The starting design is a 63-residue minibinder that lays two helices, joined by a short loop, against a phosphopantetheinyl transferase from Eubacteriales. All structures and binding effects here are model predictions, and experiments might show something different.

Target sequence: MNFEKPLIFVSPIKKKSVIKSGYHGYSHKCGILLLEKAFSHIGLDFSESDIVKAENGKPYIKGSPVYFSISHCDGLAVTVLSKTPVGVDCESVRRASGAVMKRCYGDREAEHILTSADSDRAFSRLWTLKESYAKMTGEGVGSDLKMKCFDEENGRTLFESGAVFYHYGTRFNNEGYFISVCVKTDDKKSADIIKKADFDIDNEHILLYNVSDN

Starting binder sequence: MTKEEILKNYAEDLEMFEDLEQNYEDDEGPGDVRRASKFVKALREQILKQTIEALEKLERDNG

Computed backbone of the complex, before any changes:
């Protein structure tokens, strides 16, 4: 197990428009299949029965040398492996919601979204960043999410996160997606930094699969 | 903004909240399931209130 950055495994999956009923069960199964492929890639055995939930509900594999996180949305599944605690969130581009911004975004973030040339993209990017952090800590989106503010313009957090973030925009089947990965770090130079990259160029740490053909 | 657009925005918000609720329960969700359920309930209540207010404003402006 020789990786210094998180390994990101990505698969397009069938859309809600194709899977008329039980979509969440389908997309979750795709996420688990992708996790199986991820463990195989690093030469480790995996069974879904090995997954255990921590007291706060965060899943892990007891005694495993790697941490993982799964996210799935309409048309996409993502799984991440890391040597340290990790969280991932992926989303299609969504309409910026005033209700969500009021409850989950700080005033500075909301102003940034509302003044952006593409508010929906700004909203969706910030959402994936916030969720990736909530998943890394296992604390969830409760009341604290509004206080976990991100400064996109300067590529950093406005709170002490103890983490580094990797953020990607990508497209599958003519749909836009954002992926944010939050990785716990003790490195003061990396902490609180948002690293943005083009998904199509960063091939060393991003692996494409198609679990929907399974 | 038309009535149709207001109702479409409401439907999209509800779909997002349904996705959030399912992810919290099945995936690497928030630590306290009870707290997550309260959070999603509060979001649903907020967007319903905002949607009603928008429809009422539209009626005043068109009346």
């Amino acid at each position: 197990m020789n990786f210094e950055k998180p390994l990101i495994f990505v698969s397009p999956i069938k859309k809600k428009s194709v899977i008329k009923s039980g979509y969440h069960g389908y997309s979750h199964k795709c996420g688990i299949l992708l996790l199986e492929k991820a463990f195989s890639h690093i030469g480790l055995d995996f069974s879904e029965s090995d997954i255990v939930k921590a007291e706060n509900g965060k899943p892990y594999i007891k005694g495993s040398p790697v941490y993982f996180s799964i996210s799935h949305c309409d048309g996409l599944a993502v799984t991440v492996l890391s040597k340290t605690p990790v969280g991932v969130d992926c989303e299609s581009v969504r309409r910026a919601s005033g209700a969500v911004m009021k409850r989950c975004y700080g005033d500075r973030e909301a102003e940034h979204i509302l003044t952006s040339a593409d508010s929906d993209r700004a909203f969706s990017r910030l959402w994936t960043l916030k969720e990736s952090y909530a998943k890394m800590t296992g604390e969830g989106v409760g009341s604290d999410l509004k206080m976990k503010c991100f400064d996109e313009e300067n590529g950093r957090t406005l709170f002490e996160s103890g983490a580094v973030f990797y953020h990607y925009g990508t497209r599958f089947n003519n749909e836009g997606y954002f992926i944010s990965v939050c990785v716990k770090t003790d490195d003061k130079k990396s902490a609180d930094i948002i690293k943005k990259a083009d998904f199509d160029i960063d091939n060393e740490h991003i692996l494409l699969y198609n679990v929907s053909d399974n | 903004m038309t009535k149709e657009e207001i109702l479409k925005n409401y439907a999209e918000d509800l779909e997002m909240f349904e996705d959030l609720e399912q992810n919290y329960e099945d995936d690497e969700g928030p630590g306290d399931v009870r707290r997550a359920s309260k959070f999603v309930k509060a979001l649903r209540e907020q967007i319903l209130k905002q949607t009603i207010e928008a429809l009422e404003k539209l009626e005043r402006d068109n009346g």

On the binder's first helix, Asn9, Glu12 and Asp13 gather around target Arg95, while Glu15 and Asp19 pair with target Lys16. Met16 rests among target Arg94, Val100, Phe123 and Trp127. Further along, Tyr24 hydrogen-bonds to target Glu131, and Asp27 to target His28 and His72. On the second helix, Phe39 covers target Arg103, Cys104, Val141 and Gly142, and Gln46, Ile47 and Gln50 surround target Ala99.

Each mutant is compared with the parent sequence, meaning the best design up to that point. Residues belong to the binder unless identified as the target's.

## Mutant 1: positions 26, 39 and 46

Asp26Lys + Phe39Leu + Gln46Glu is predicted to be strongly advantageous and becomes the parent sequence. Lys26 stays against target His24 but gives up the hydrogen bond. The smaller Leu39 keeps hydrophobic contact with target Cys104 and Val141. Glu46 reaches target Lys102 and Arg103, forming a salt bridge with the lysine. An acid plausibly suits that basic patch, though the gain cannot be assigned to any one swap.

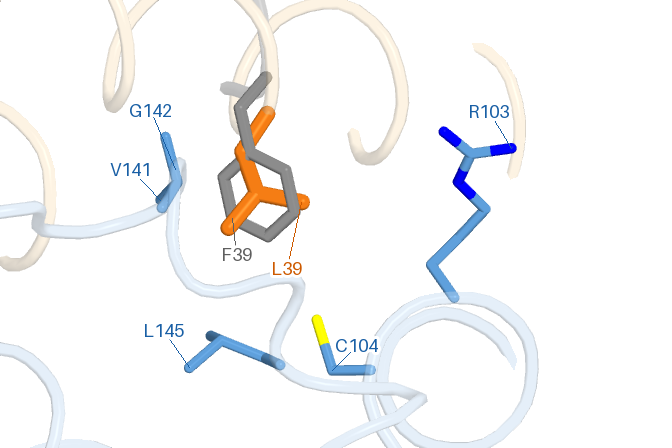
Phe39Leu is shown with the old side chain in gray, the new one in orange and target residues, including Arg103, Cys104 and Val141, in blue. Dashes in these pictures mark polar contacts in a single prediction; only those that persist from model to model count as bonds in the text.

## Mutant 2: positions 13, 27 and 28

Asp13Gln + Asp27Tyr + Glu28Tyr is predicted to be severely damaging and is dropped. Gln13 still hydrogen-bonds to target Ser97 but cannot form a salt bridge with target Arg95. Tyr27 leaves target His28 and His72 for target Lys135, while Tyr28, in the loop, moves from that lysine to target Glu131 and Gly140. The rings' new contacts apparently fail to repay the lost polar ones.

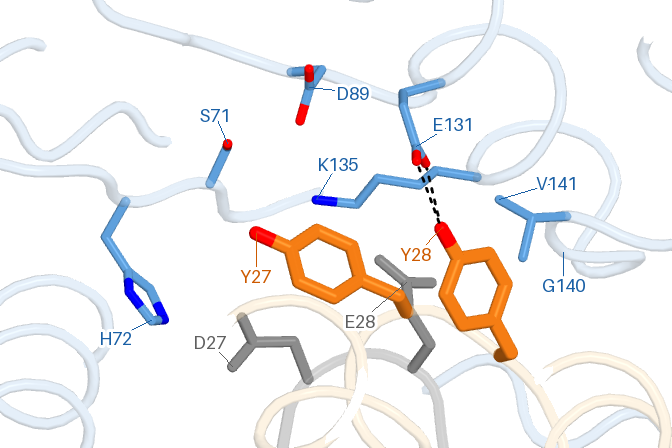
Glu28Tyr and Asp27Tyr appear with target His72, Glu131, Lys135 and Gly140.

## Mutant 3: position 35

Arg35Ala is predicted to be tolerated, with no real change, so the parent sequence stays. On the second helix, arginine hydrogen-bonds to the backbone of target Glu139, whereas alanine only grazes target Gly142. That bond seems to contribute little.

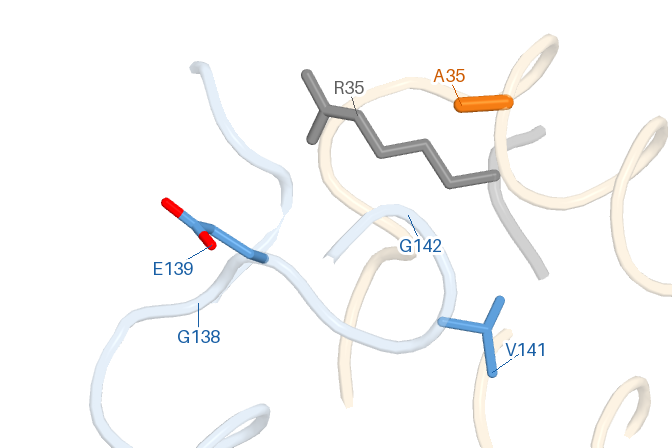
Arg35Ala is drawn beside target Gly138, Glu139, Val141 and Gly142.

## Mutant 4: positions 9, 16 and 20

For Asn9Tyr + Met16Val + Leu20Met, the predicted effect is severely damaging. In the parent sequence, Asn9 hydrogen-bonds to target Arg95, and Met16 and Leu20 both lean on target Trp127. The mutant cannot be placed reliably, so its contacts are unknown. A short, branched valine may underfill the hydrophobic patch and fit the helix poorly, but either accompanying swap could also be responsible.

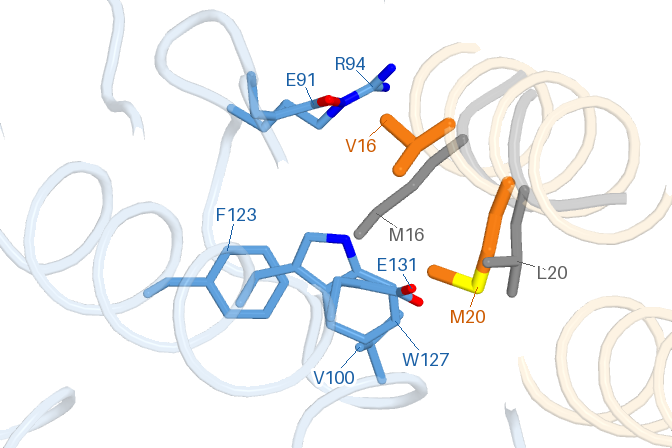
Met16Val and Leu20Met are laid onto the parent sequence's pose near target Val100, Phe123 and Trp127.

## Mutant 5: position 24

Tyr24Leu is predicted to be damaging, and tyrosine is retained. Near the end of the first helix, tyrosine lies against target Gly140 and hydrogen-bonds to target Glu131. Leucine touches target Val141 instead and has no hydroxyl to offer. This suggests that the site rewards a side chain combining packing with a polar tip.

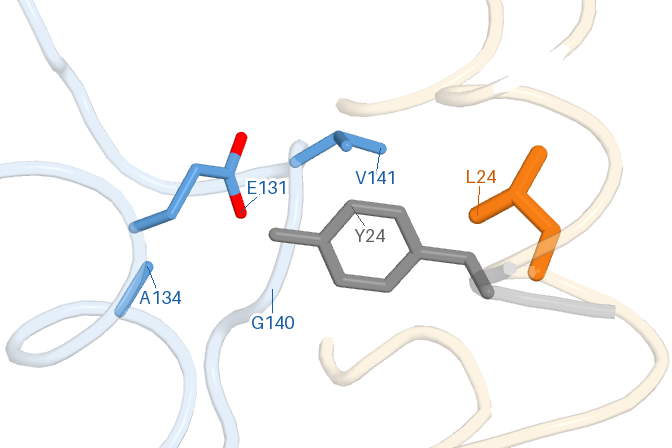
Tyr24Leu is shown among target Glu131, Ala134, Gly140 and Val141.

## Mutant 6: positions 9, 29 and 46

Together, Asn9Asp + Gly29Gln + Glu46Tyr are predicted to be highly damaging, and none is kept. Asp9 gains a salt bridge with target Arg95. Gln29 rests on target Lys135, where glycine had only brushed target Gly57. Tyr46 stays against target Ala99 and Lys102 but loses the salt bridge, and Gln50 loses its hydrogen bond to the backbone of target Ala99. The cost may lie in those losses or in removing a flexible glycine from the loop.

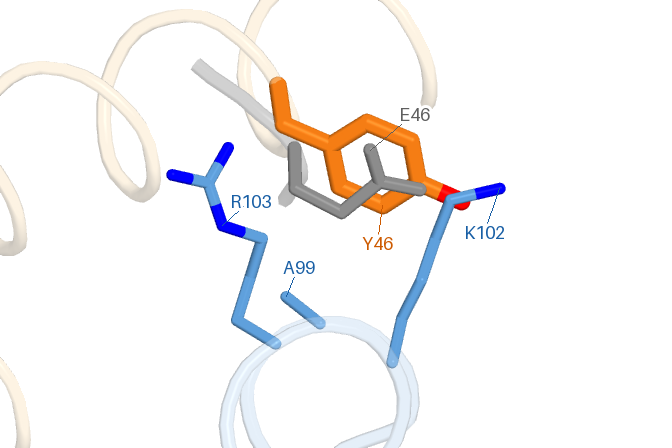
Glu46Tyr appears beside target Ala99, Lys102 and Arg103.

## Mutant 7: position 27

On its own, Asp27Tyr is predicted to be damaging. The hydrogen bonds to target His28 and His72 disappear as the ring settles against target Lys58, Pro59 and Lys135, and Lys26 parts from target His24. A small acid seems better matched to the histidines, so this swap probably explains some of the loss in mutant 2. Asp27 stays.

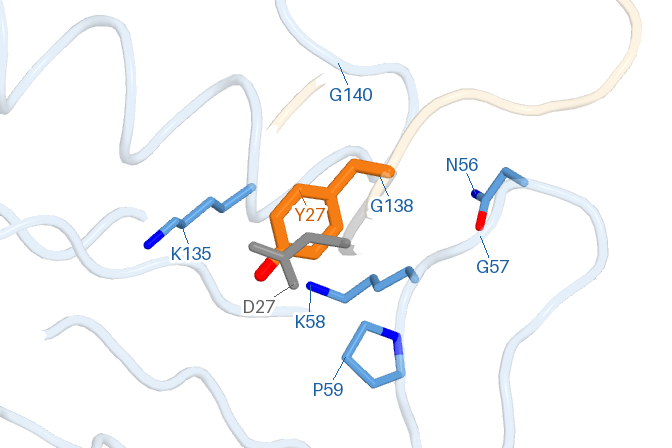
Asp27Tyr is shown near target Lys58, Pro59 and Lys135, with the old binder laid onto the new pose.

## Mutant 8: position 23

Asn23Gly is predicted to be tolerated, leaving the parent sequence in place. Asparagine only skims target His24 and His72 from the first helix, and glycine makes no lasting contact, so there was apparently little to lose.

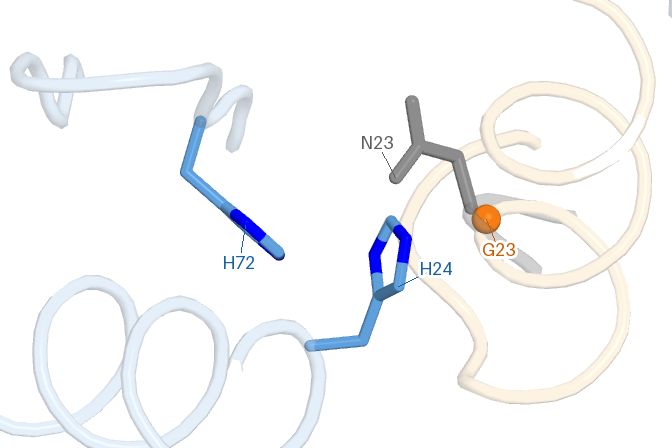
Asn23Gly is drawn with target His24 and His72.

## Mutant 9: position 25

Glu25Lys is predicted to be advantageous and is carried forward. Neither side chain at this first-helix position holds a contact with the target, and elsewhere Met16 loses touch with target Val100. The contacts do not explain the gain, although a change in overall charge could contribute.

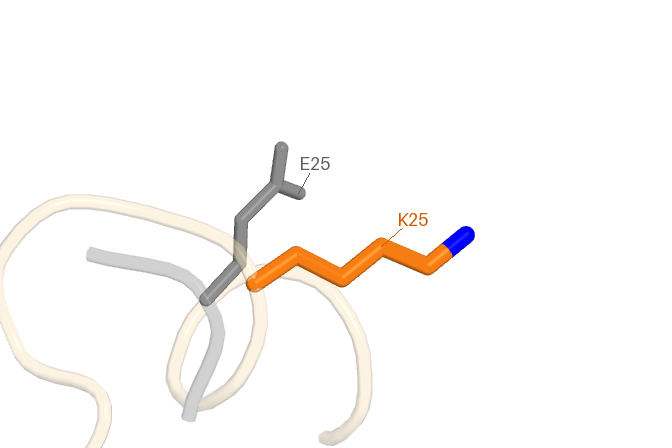
Glu25Lys is shown with no target residue near enough to draw.

## Mutant 10: positions 16, 22 and 39

The combination Met16Leu + Gln22Phe + Leu39Gly is predicted to be severely damaging and is set aside. Leu16 adds contact with target Val100 and Phe123, Phe22 spreads from target His24 onto target His28 and His72, and Glu28 gains a salt bridge with target Lys58. Gly39, however, gives up nearly all of leucine's contact with target Cys104, Val141 and Gly142. Uncovering that patch and putting glycine in a helix are plausible causes, though the swap is not tested alone.

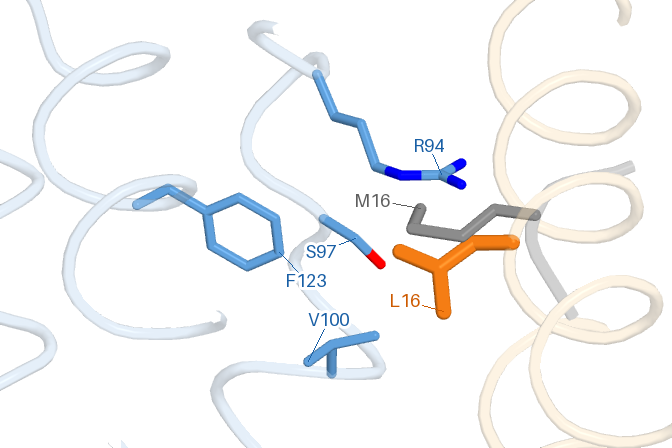
Met16Leu appears among target Arg94, Ser97, Val100 and Phe123.

## Mutant 11: position 46

Glu46Asp is predicted to be tolerated but brings no gain, so glutamate remains. The shorter acid keeps the salt bridge with target Arg103 while letting go of target Ala99 and Lys102. Elsewhere, Met16 picks up target Val100 and Trp127. Glutamate's full reach appears unnecessary.

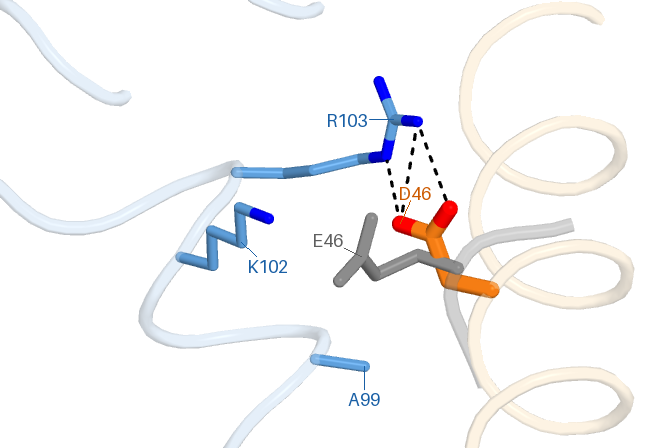
Glu46Asp is shown next to target Ala99, Lys102 and Arg103.

## Mutant 12: positions 13, 19 and 24

Asp13Tyr + Asp19His + Tyr24Asn is predicted to be highly damaging and is discarded. The swaps remove the acids that pair with target Arg95, Lys16 and Arg94, along with the ring that reaches target Glu131, Gly140 and Val141. No dependable bound arrangement emerges, perhaps because so much of the first helix's grip is altered at once.

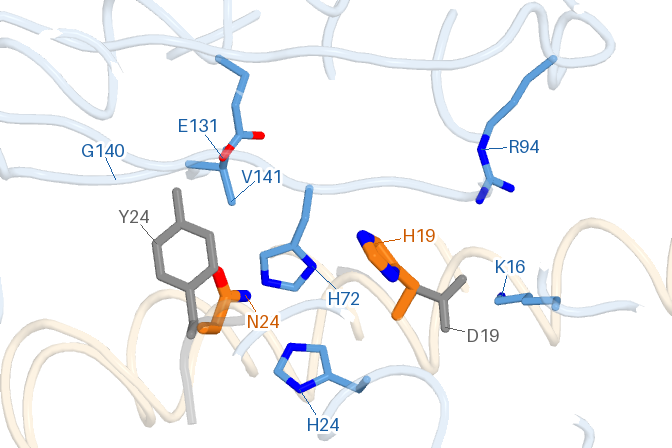
Asp19His and Tyr24Asn are laid onto the parent sequence's pose near target Lys16, Arg94, Glu131 and Val141.

## Mutant 13: position 32

Asp32Ala is predicted to be advantageous and joins the parent sequence. Early in the second helix, Asp32 makes backbone hydrogen bonds with target Asn56 and Glu139, whereas alanine only brushes target Gly138, Glu139 and Gly140. Met16 regains target Val100 and Trp127, and Asn23 bonds to the backbone of target His72. Alanine may help by favoring the helix or by removing a negative charge near target Glu139.

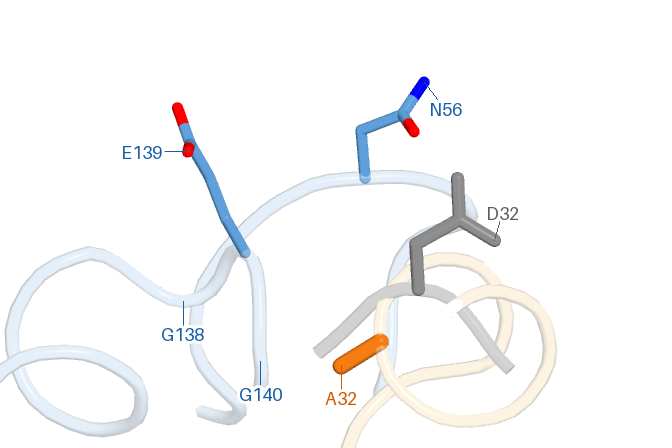
Asp32Ala is drawn beside target Asn56, Gly138, Glu139 and Gly140.

## Mutant 14: positions 13, 32 and 34

As a set, Asp13Gly + Ala32Arg + Arg34Lys is predicted to be tolerated, and the parent sequence stands. Gly13 loses the links to target Arg95 and Ser97, and Lys34 drops the salt bridge with target Glu55. Arg32 stretches across target Lys58, Lys135, Glu139 and Gly140, hydrogen-bonding to the backbones of target Lys135 and Gly138. Gains and losses may cancel, or each may matter little.

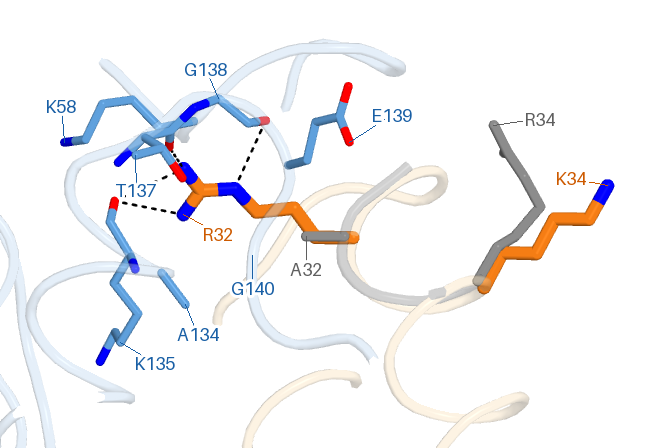
Ala32Arg and Arg34Lys appear with target Lys58, Lys135, Gly138 and Glu139.

## Mutant 15: positions 26, 46 and 50

Lys26Tyr + Glu46Ile + Gln50His is predicted to be tolerated, roughly level with the parent sequence, and is not adopted. Tyr26 keeps lysine's contacts and adds target His24 and Gly25. Ile46 forfeits the salt bridges with target Lys102 and Arg103, and His50 loses the bonds to the backbones of target Gly98 and Ala99. Either the ring compensates, or these second-helix contacts are dispensable.

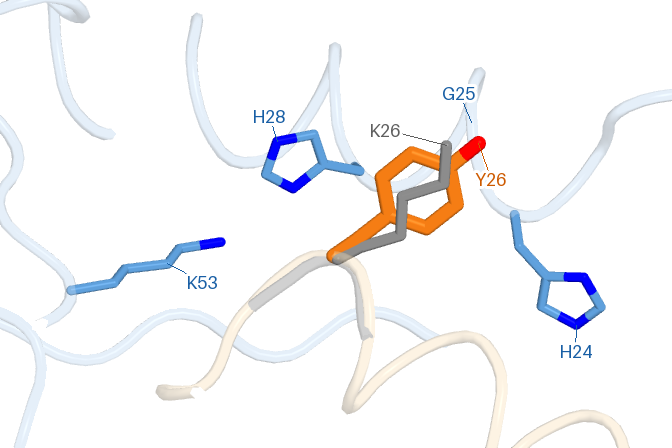
Lys26Tyr is shown with target His24, Gly25, His28 and Lys53.

## What the predictions favor

The best design overall is mutant 13, which carries Glu25Lys + Asp26Lys + Asp32Ala + Phe39Leu + Gln46Glu. Together these swaps are predicted to be strongly advantageous over the start, and the interface is modelled with confidence.

Final binder sequence: MTKEEILKNYAEDLEMFEDLEQNYKKDEGPGAVRRASKLVKALREEILKQTIEALEKLERDNG

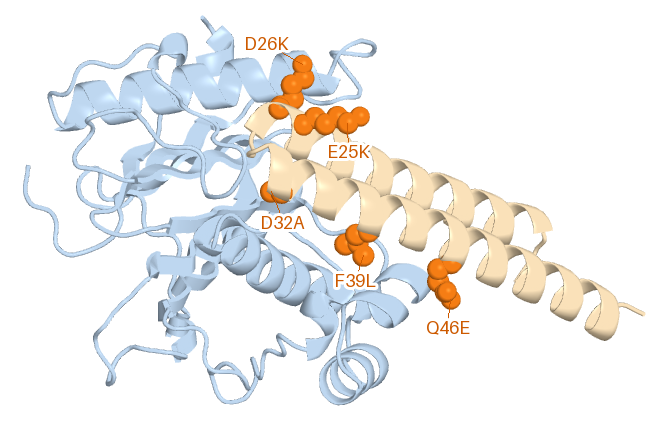
The whole final complex shows the target in pale blue and the binder in pale orange, with side chains that differ from the start as orange spheres.

Single swaps give the clearest guidance. The predictions favor tyrosine at 24, reaching target Glu131, and a small acid at 27, facing target His28 and His72. They also prefer lysine to glutamate at 25 and alanine to aspartate at 32.

Combined swaps suggest, less firmly, keeping hydrophobic side chains at 16 and 20 against target Trp127, leucine at 39 over target Cys104 and Val141, and an acid at 19 for target Lys16 and Arg94. Positions 23 and 35 accept small residues. An acid at 46 complements target Lys102 and Arg103 but does not appear essential.

The predictions argue against leucine at 24 and tyrosine at 27. Valine at 16, glycine at 39 and replacement of the loop's Gly29 also call for caution, although each is seen only alongside other swaps.